Mutational analysis of a minibinder against a multidrug transporter

The starting design is a 90-residue minibinder that lays two helices against its target, a multidrug transporter, possibly represented here by a single domain. All structures and binding effects are computed, and none is measured experimentally.

Target sequence: MSETGRTHTSSLAVLGALLYITARNLDSTGAQGIPASADPAKLSPSDRETLAEVESALTVQLEGSGTSVTSTLAEVAAAVAYVRGRAEVPSLTASRYDKLRKIVLESLGVTSAQGATIWPPTSQTAVQRFGSWNEALKAAGLATNKIGRAKGQLRFDSAAYDKAIAEFLADCESRGTAATYKAYTEYAAEHKGEVPSAAAVRKFYGSWNSALAAVG

Starting design: GLSPEELREQIAFFRQELAQVQQRYRNNARIAPALQPVREEARRAGGSRRAREDRRELDEIYRAMMAKLAEMEEEMRSFRKDIAEDEARL

Computed backbone of the complex, before any changes:
């Protein structure tokens, strides 16, 4: 009876959906953007097992569609790594999850014509599988309350980034030069090991303009 | 200041950064059209407080997505300009 598993999303695939949609939520709120590819250092063995179960669900759901399983899975992997790399552990309400779920299903080209939509599952499926929405969040390694500051880490990392940008701006002012991303690339090369790279700054703030807005 | 070798290295770095932003843009630009049917469905819902709150939340998601796409478009323009300037110095 191997095919009845297609009507059940595995518990790990449910956790993958929570992580993916949490990442989409962060991206939609102007936080640091989801990177183009997964940082493999951010994916634990458990995360890789989760991704394997997501792949299984997508393979069944997207069979015969125009949507690539490989491309979709790569996006999910990048999203999981992105969530795992956050200094503050994110959270997501069930209501927000269900709204974003609809958008994700539409983007995947999935209809309810023949089959149930298997992935991403509804928030109710997560509740049924894990006992409550909060238990599902815990199982995914997500926060169950309003997102607060991680103990010291974000503030410490944020302070170091803020300081680097402030010193760069002061250097630009003293030289009479424009405070551009290209100028920071050269500045960071001159201060290698002392300040974040230009790429790291862009990833931390989301964009160069966001870095300038945050400090200036 | 930069030597020709340093310029070539900087061009390669900006090309890599541009490629990453282009891929992020494509991923997000693919999702943006999906918001329209979902928002349209929400507009057909009744006038209840929950329905109005849902529509407001979806509009916020849409505006944030559009702002993000515009930011990525500006980043791509900036990288292309920087690459062209460095190439001209070679």

The binder's first helix runs from target Y181 and K182, past the loop around target P35, to target I103 and E106. The second returns alongside it, offering acidic side chains to target K99, R96, R202 and K182. Each trial mutates the best design so far, called the parent.

1. The first trial changes E to Y at position 17, V to Y at 21 and M to N at 65. The glutamate hydrogen-bonds to target Y181 and pairs with R202; the other two hardly reach the target. The variant is predicted to be affinity-reducing. All three replacements make only glancing contact, and the lost salt bridge is a plausible cause, though not an isolated one.

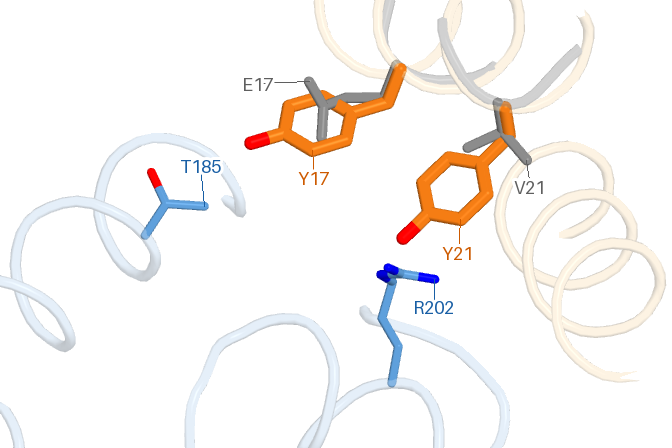
E to Y at 17 and V to Y at 21 near target T185 and R202, with old side chains gray, new ones orange and target residues blue. In every panel, a dashed line is a polar contact in that particular model; only those that persist from model to model count as bonds in the text.

2. F to Q at position 13 replaces a ring resting on target T185. Interaction with the target is expected to be essentially unaffected, and the parent is kept. Glutamine lies against target K182 instead, suggesting that this site does not require an aromatic ring.

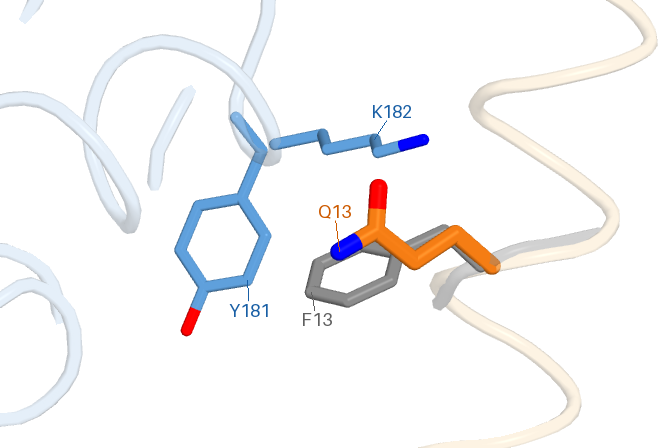
F to Q at 13, with target Y181 and K182.

3. E to H at position 71, in the second helix, alters a hydrogen-bond partner of target S207 and S210. The mutation is expected to lower affinity. Histidine only brushes target K203, probably because it cannot engage both hydroxyls as the carboxylate does.

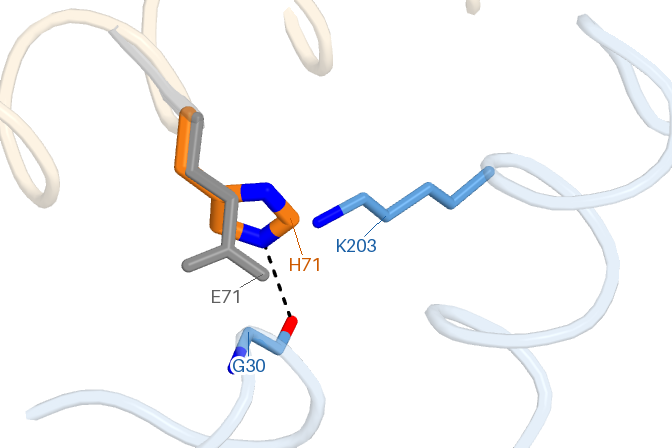
E to H at 71, with target G30 and K203.

4. This trial combines Q to Y at position 10, E to I at 17 and E to Y at 41. Position 10 hydrogen-bonds to target E186, 17 engages target Y181 and R202, and 41 has no steady partner. The combination is modelled as strongly affinity-reducing. No reliable pose emerges, so the loss of polar bonds is only a possible explanation.

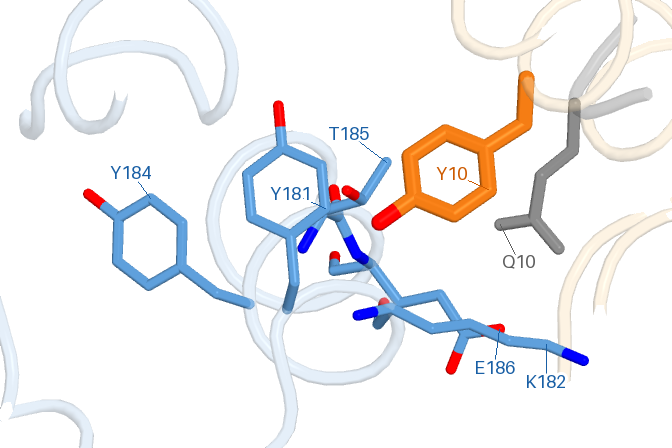
Q to Y at 10, overlaid on the parent's pose near target K182, T185 and E186.

5. The mutations are F to M at position 13, R to P at 30 and E to S at 71, whose original residues contact target T185, E75 and the S207/S210 pair, respectively. Interaction is predicted to be heavily disfavoured. The binder cannot be placed with confidence. Proline may distort the first helix and serine may be too short, but their effects are not separated.

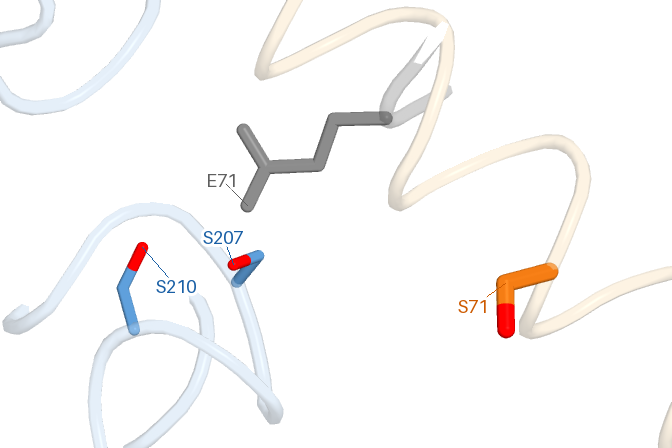
E to S at 71, overlaid on the parent's pose near target S207 and S210.

6. R to V at position 24 shortens a side chain lying against target P35. This is expected to lower affinity. Valine meets target Q32 and G33, where a branched, nonpolar group may be a poor match for polar loop backbone.

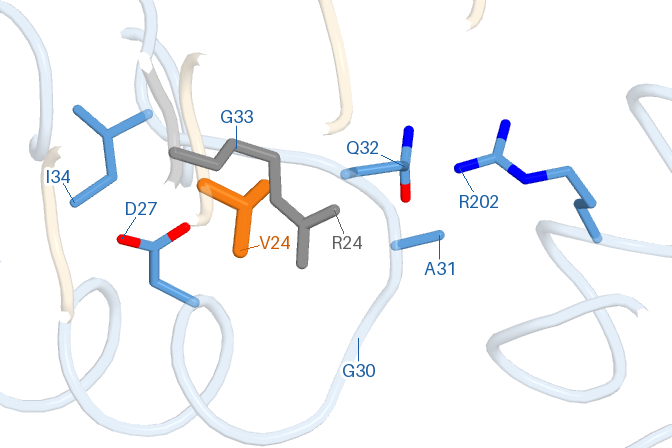
R to V at 24, with target D27, Q32, G33 and I34.

7. A to G at position 34 removes a methyl group touching target I103, E106 and S107. The mutation is predicted to be affinity-enhancing, and the variant becomes the parent. Glycine scarcely contacts these residues, but binder E60, S78 and K81 gain contacts with target R96, R202 and S207, respectively. Less bulk may let the second helix settle better.

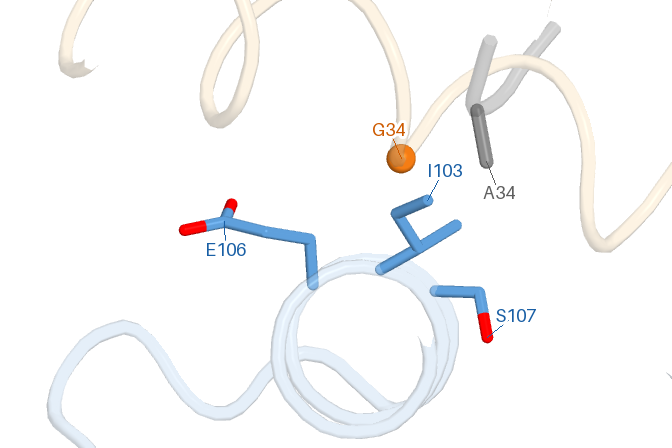
A to G at 34, with target I103, E106 and S107.

8. This trial joins L to F at position 2, F to H at 14 and E to L at 60. The leucine, in a loop, touches target T180, the ring meets target Y181 and W208, and the glutamate pairs with target R96. Interaction is computed to be strongly disfavoured. Without a dependable pose, poorer ring packing and the missing charge are both candidate causes.

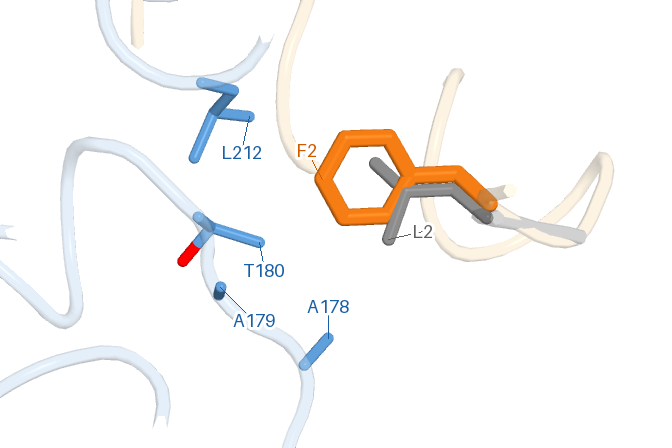
L to F at 2, with target A178, A179, T180 and L212.

9. R to H at position 24 replaces an arginine now lying along target I34, P35 and A36. The mutation is expected to raise affinity and is carried forward. Histidine hydrogen-bonds to the backbone of target D27 and nestles against Q32 and G33. The pose shifts, restoring the bond from binder Q10 to target E186. A compact polar ring may suit this site because it both packs and hydrogen-bonds, which valine's side chain cannot.

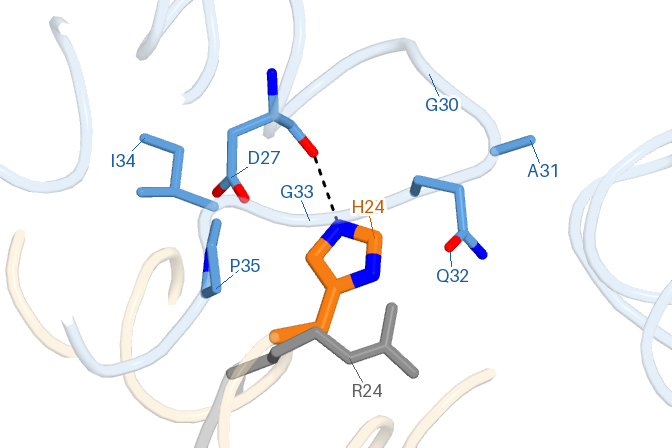
R to H at 24, with target D27, Q32, G33 and P35.

10. L to A at position 35 trims a side chain resting on target I103. The mutation is predicted to be sharply affinity-reducing. No trustworthy pose results, suggesting that this parent depends on the leucine's hydrophobic bulk.

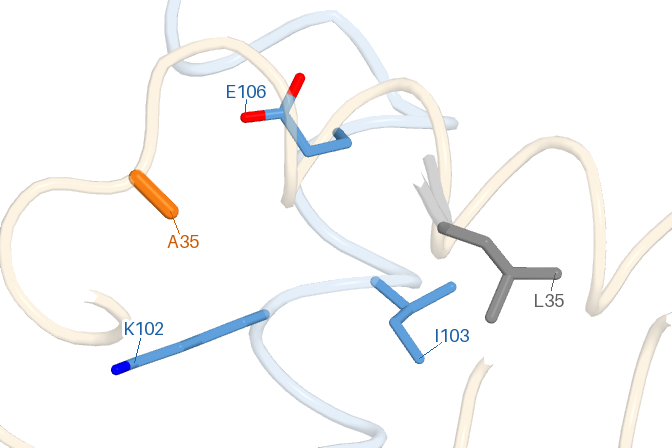
L to A at 35, overlaid on the parent's pose near target K102, I103 and E106.

11. F to I at position 14 exchanges the ring that sits against target Y181 and K182. Interaction is expected to be greatly disfavoured. Isoleucine only grazes Y181, and binder D82 loses its salt bridge to K182. A branched chain probably cannot reproduce the ring's broad face.

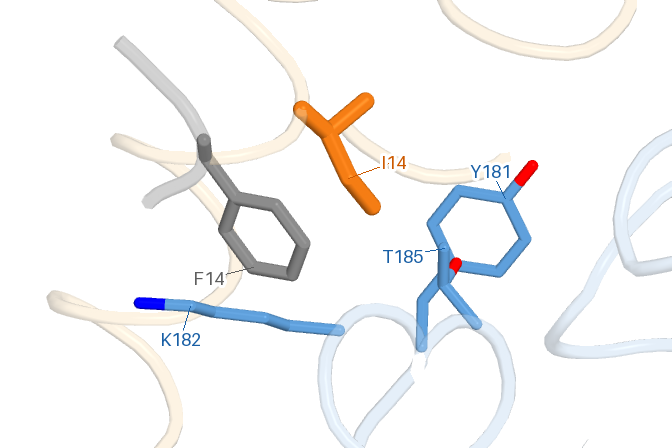
F to I at 14, with target Y181, K182 and T185.

12. F to M at position 14 puts a flexible chain in place of the same ring. This is expected to lower affinity substantially. Methionine reaches target Y181 and W208, but the binder shifts, losing contacts with target T185, E186 and A198. Hydrophobicity alone appears insufficient here.

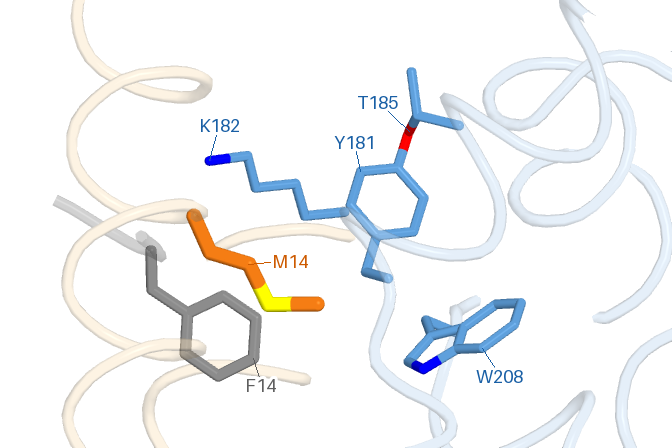
F to M at 14, with target Y181, K182 and W208.

13. The mutations are H to R at position 24, G to A at 34 and P to K at 37. The histidine bonds to target D27, the glycine skims target I103 and E106, and the proline leans on E106. Together they are modelled as strongly affinity-reducing. Alanine meets target E106 and S107, and lysine pairs with E106, but arginine loses the D27 bond and approaches target R202, where repulsion may outweigh those gains.

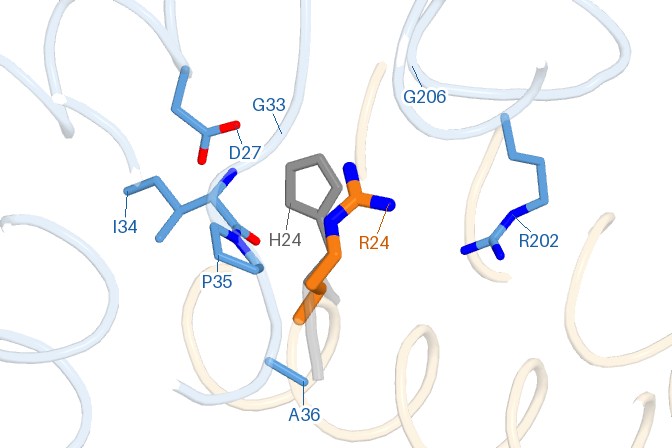
H to R at 24, with target D27, I34 and R202.

14. K to Q at position 68 replaces an amine that hydrogen-bonds to the backbone of target G30. Interaction is predicted to be disfavoured. Glutamine lightly touches target A31, Q32 and G33 in a shifted pose, and is perhaps too short to keep the bond.

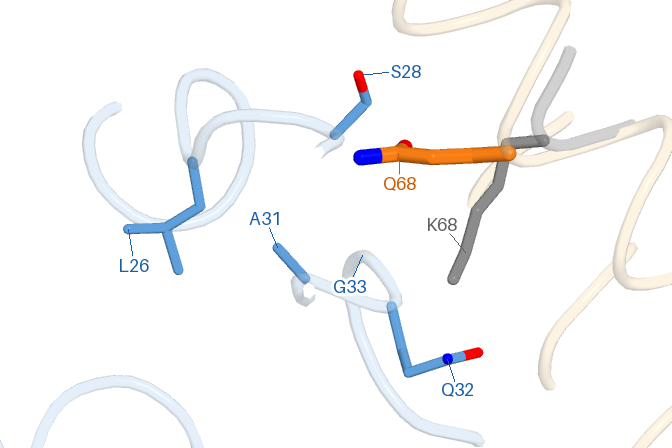
K to Q at 68, with target A31, Q32 and G33.

15. K to R at position 68 offers target G30 a different positive group. The mutation is expected to lower affinity markedly. Arginine makes only faint contact with the loop and lacks the backbone bond, so lysine's geometry probably matters beyond its charge.

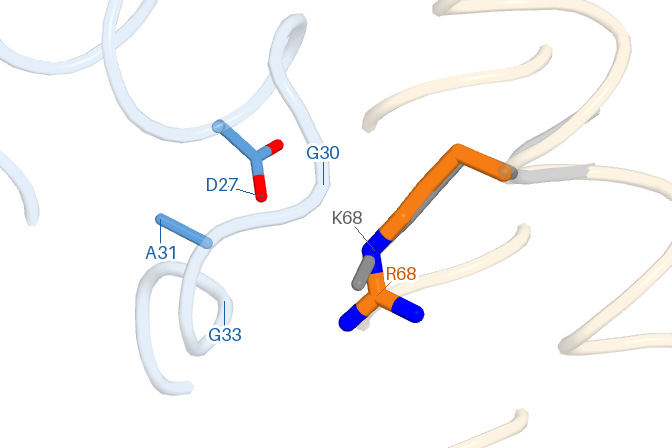
K to R at 68, with target D27, G30, A31 and G33.

16. This trial combines H to R at position 24, G to A at 34 and L to A at 35, altering the bond to target D27 and the surface facing target I103. The variant is predicted to be severely affinity-reducing. Its placement is uncertain, but the result agrees with the separate comparisons in trials 7, 9 and 10.

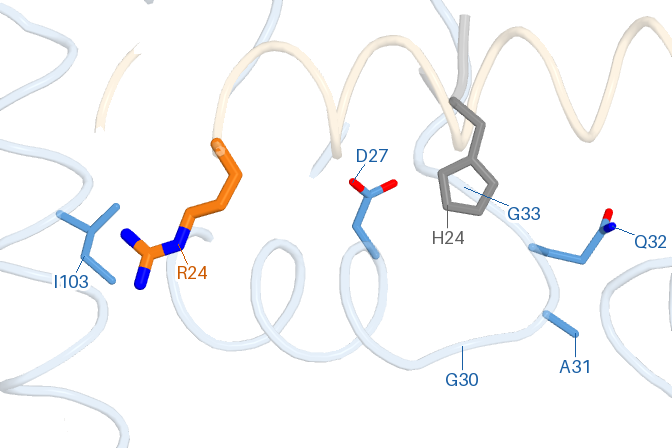
H to R at 24, overlaid on the parent's pose near target D27, Q32 and G33.

17. F to L at position 14 accompanies Q to R at 23 and V to I at 38. The original residues touch target Y181/K182, P35/A36 and K102/I103, respectively. Interaction is expected to be strongly disfavoured. No convincing pose is found. Losing the ring would fit trials 11 and 12, although the other mutations may contribute.

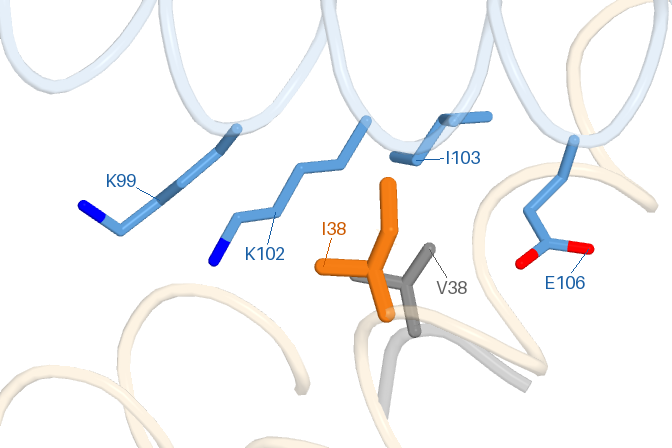
V to I at 38, overlaid on the parent's pose near target K102 and I103.

18. G to A at position 34, L to A at 35 and P to K at 37 remodel the turn where glycine skims the target, leucine meets its I103 and proline meets its E106. The combination is expected to raise affinity and is retained. Binder A34 touches target E106 and S107, binder A35 still reaches I103, and binder K37 forms a salt bridge with E106. That bridge and a proline-free turn may compensate for the smaller residue at 35, but no single mutation can be credited.

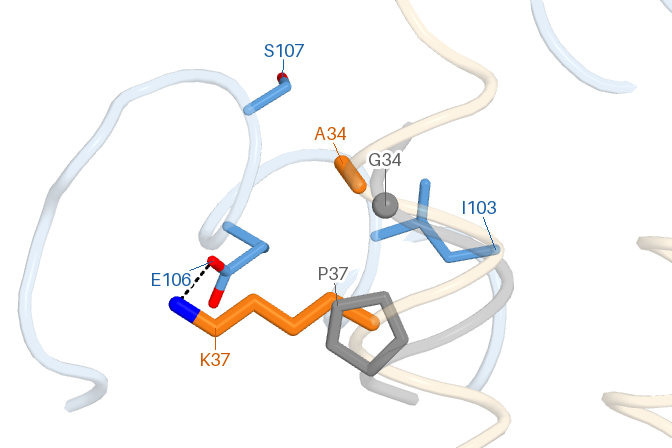
G to A at 34 and P to K at 37, with target I103, E106 and S107.

The best design is the variant from trial 18: GLSPEELREQIAFFRQELAQVQQHYRNNARIAPAAQKVREEARRAGGSRRAREDRRELDEIYRAMMAKLAEMEEEMRSFRKDIAEDEARL

It differs from the start by R to H at position 24, L to A at 35 and P to K at 37. Its interface is confidently modelled, and its predicted binding is far better than that of the start.

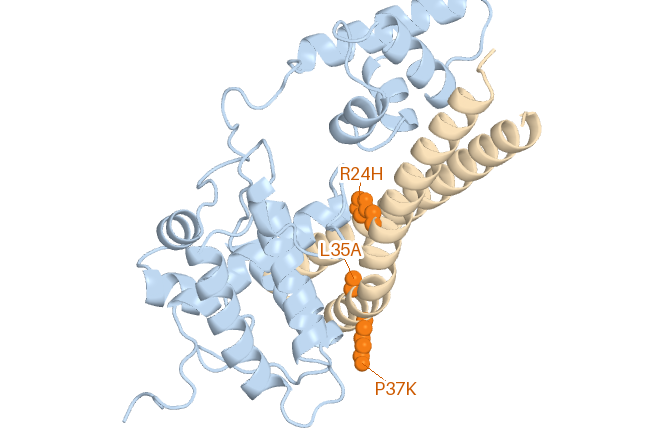
The final complex, with the target pale blue, the binder pale orange and side chains that differ from the start as orange spheres.

The predictions favour a binder with phenylalanine at position 14 against target Y181 and K182, and with histidine at 24 and lysine at 68 bonding to the target backbone between D27 and G33. They favour glutamate at 71 for target S207 and S210 and, less certainly, at 17 for target Y181 and R202. Acidic residues along the second helix complement target R96, K99, K182 and R202, although none of those salt bridges is tested alone. Beside target I103 and E106, the preferred arrangement is alanine at 34 and 35 together with lysine at 37. Position 13 tolerates glutamine. The predictions argue against aliphatic residues at 14, valine or arginine at 24, glutamine or arginine at 68, histidine at 71, and shortening position 35 on its own.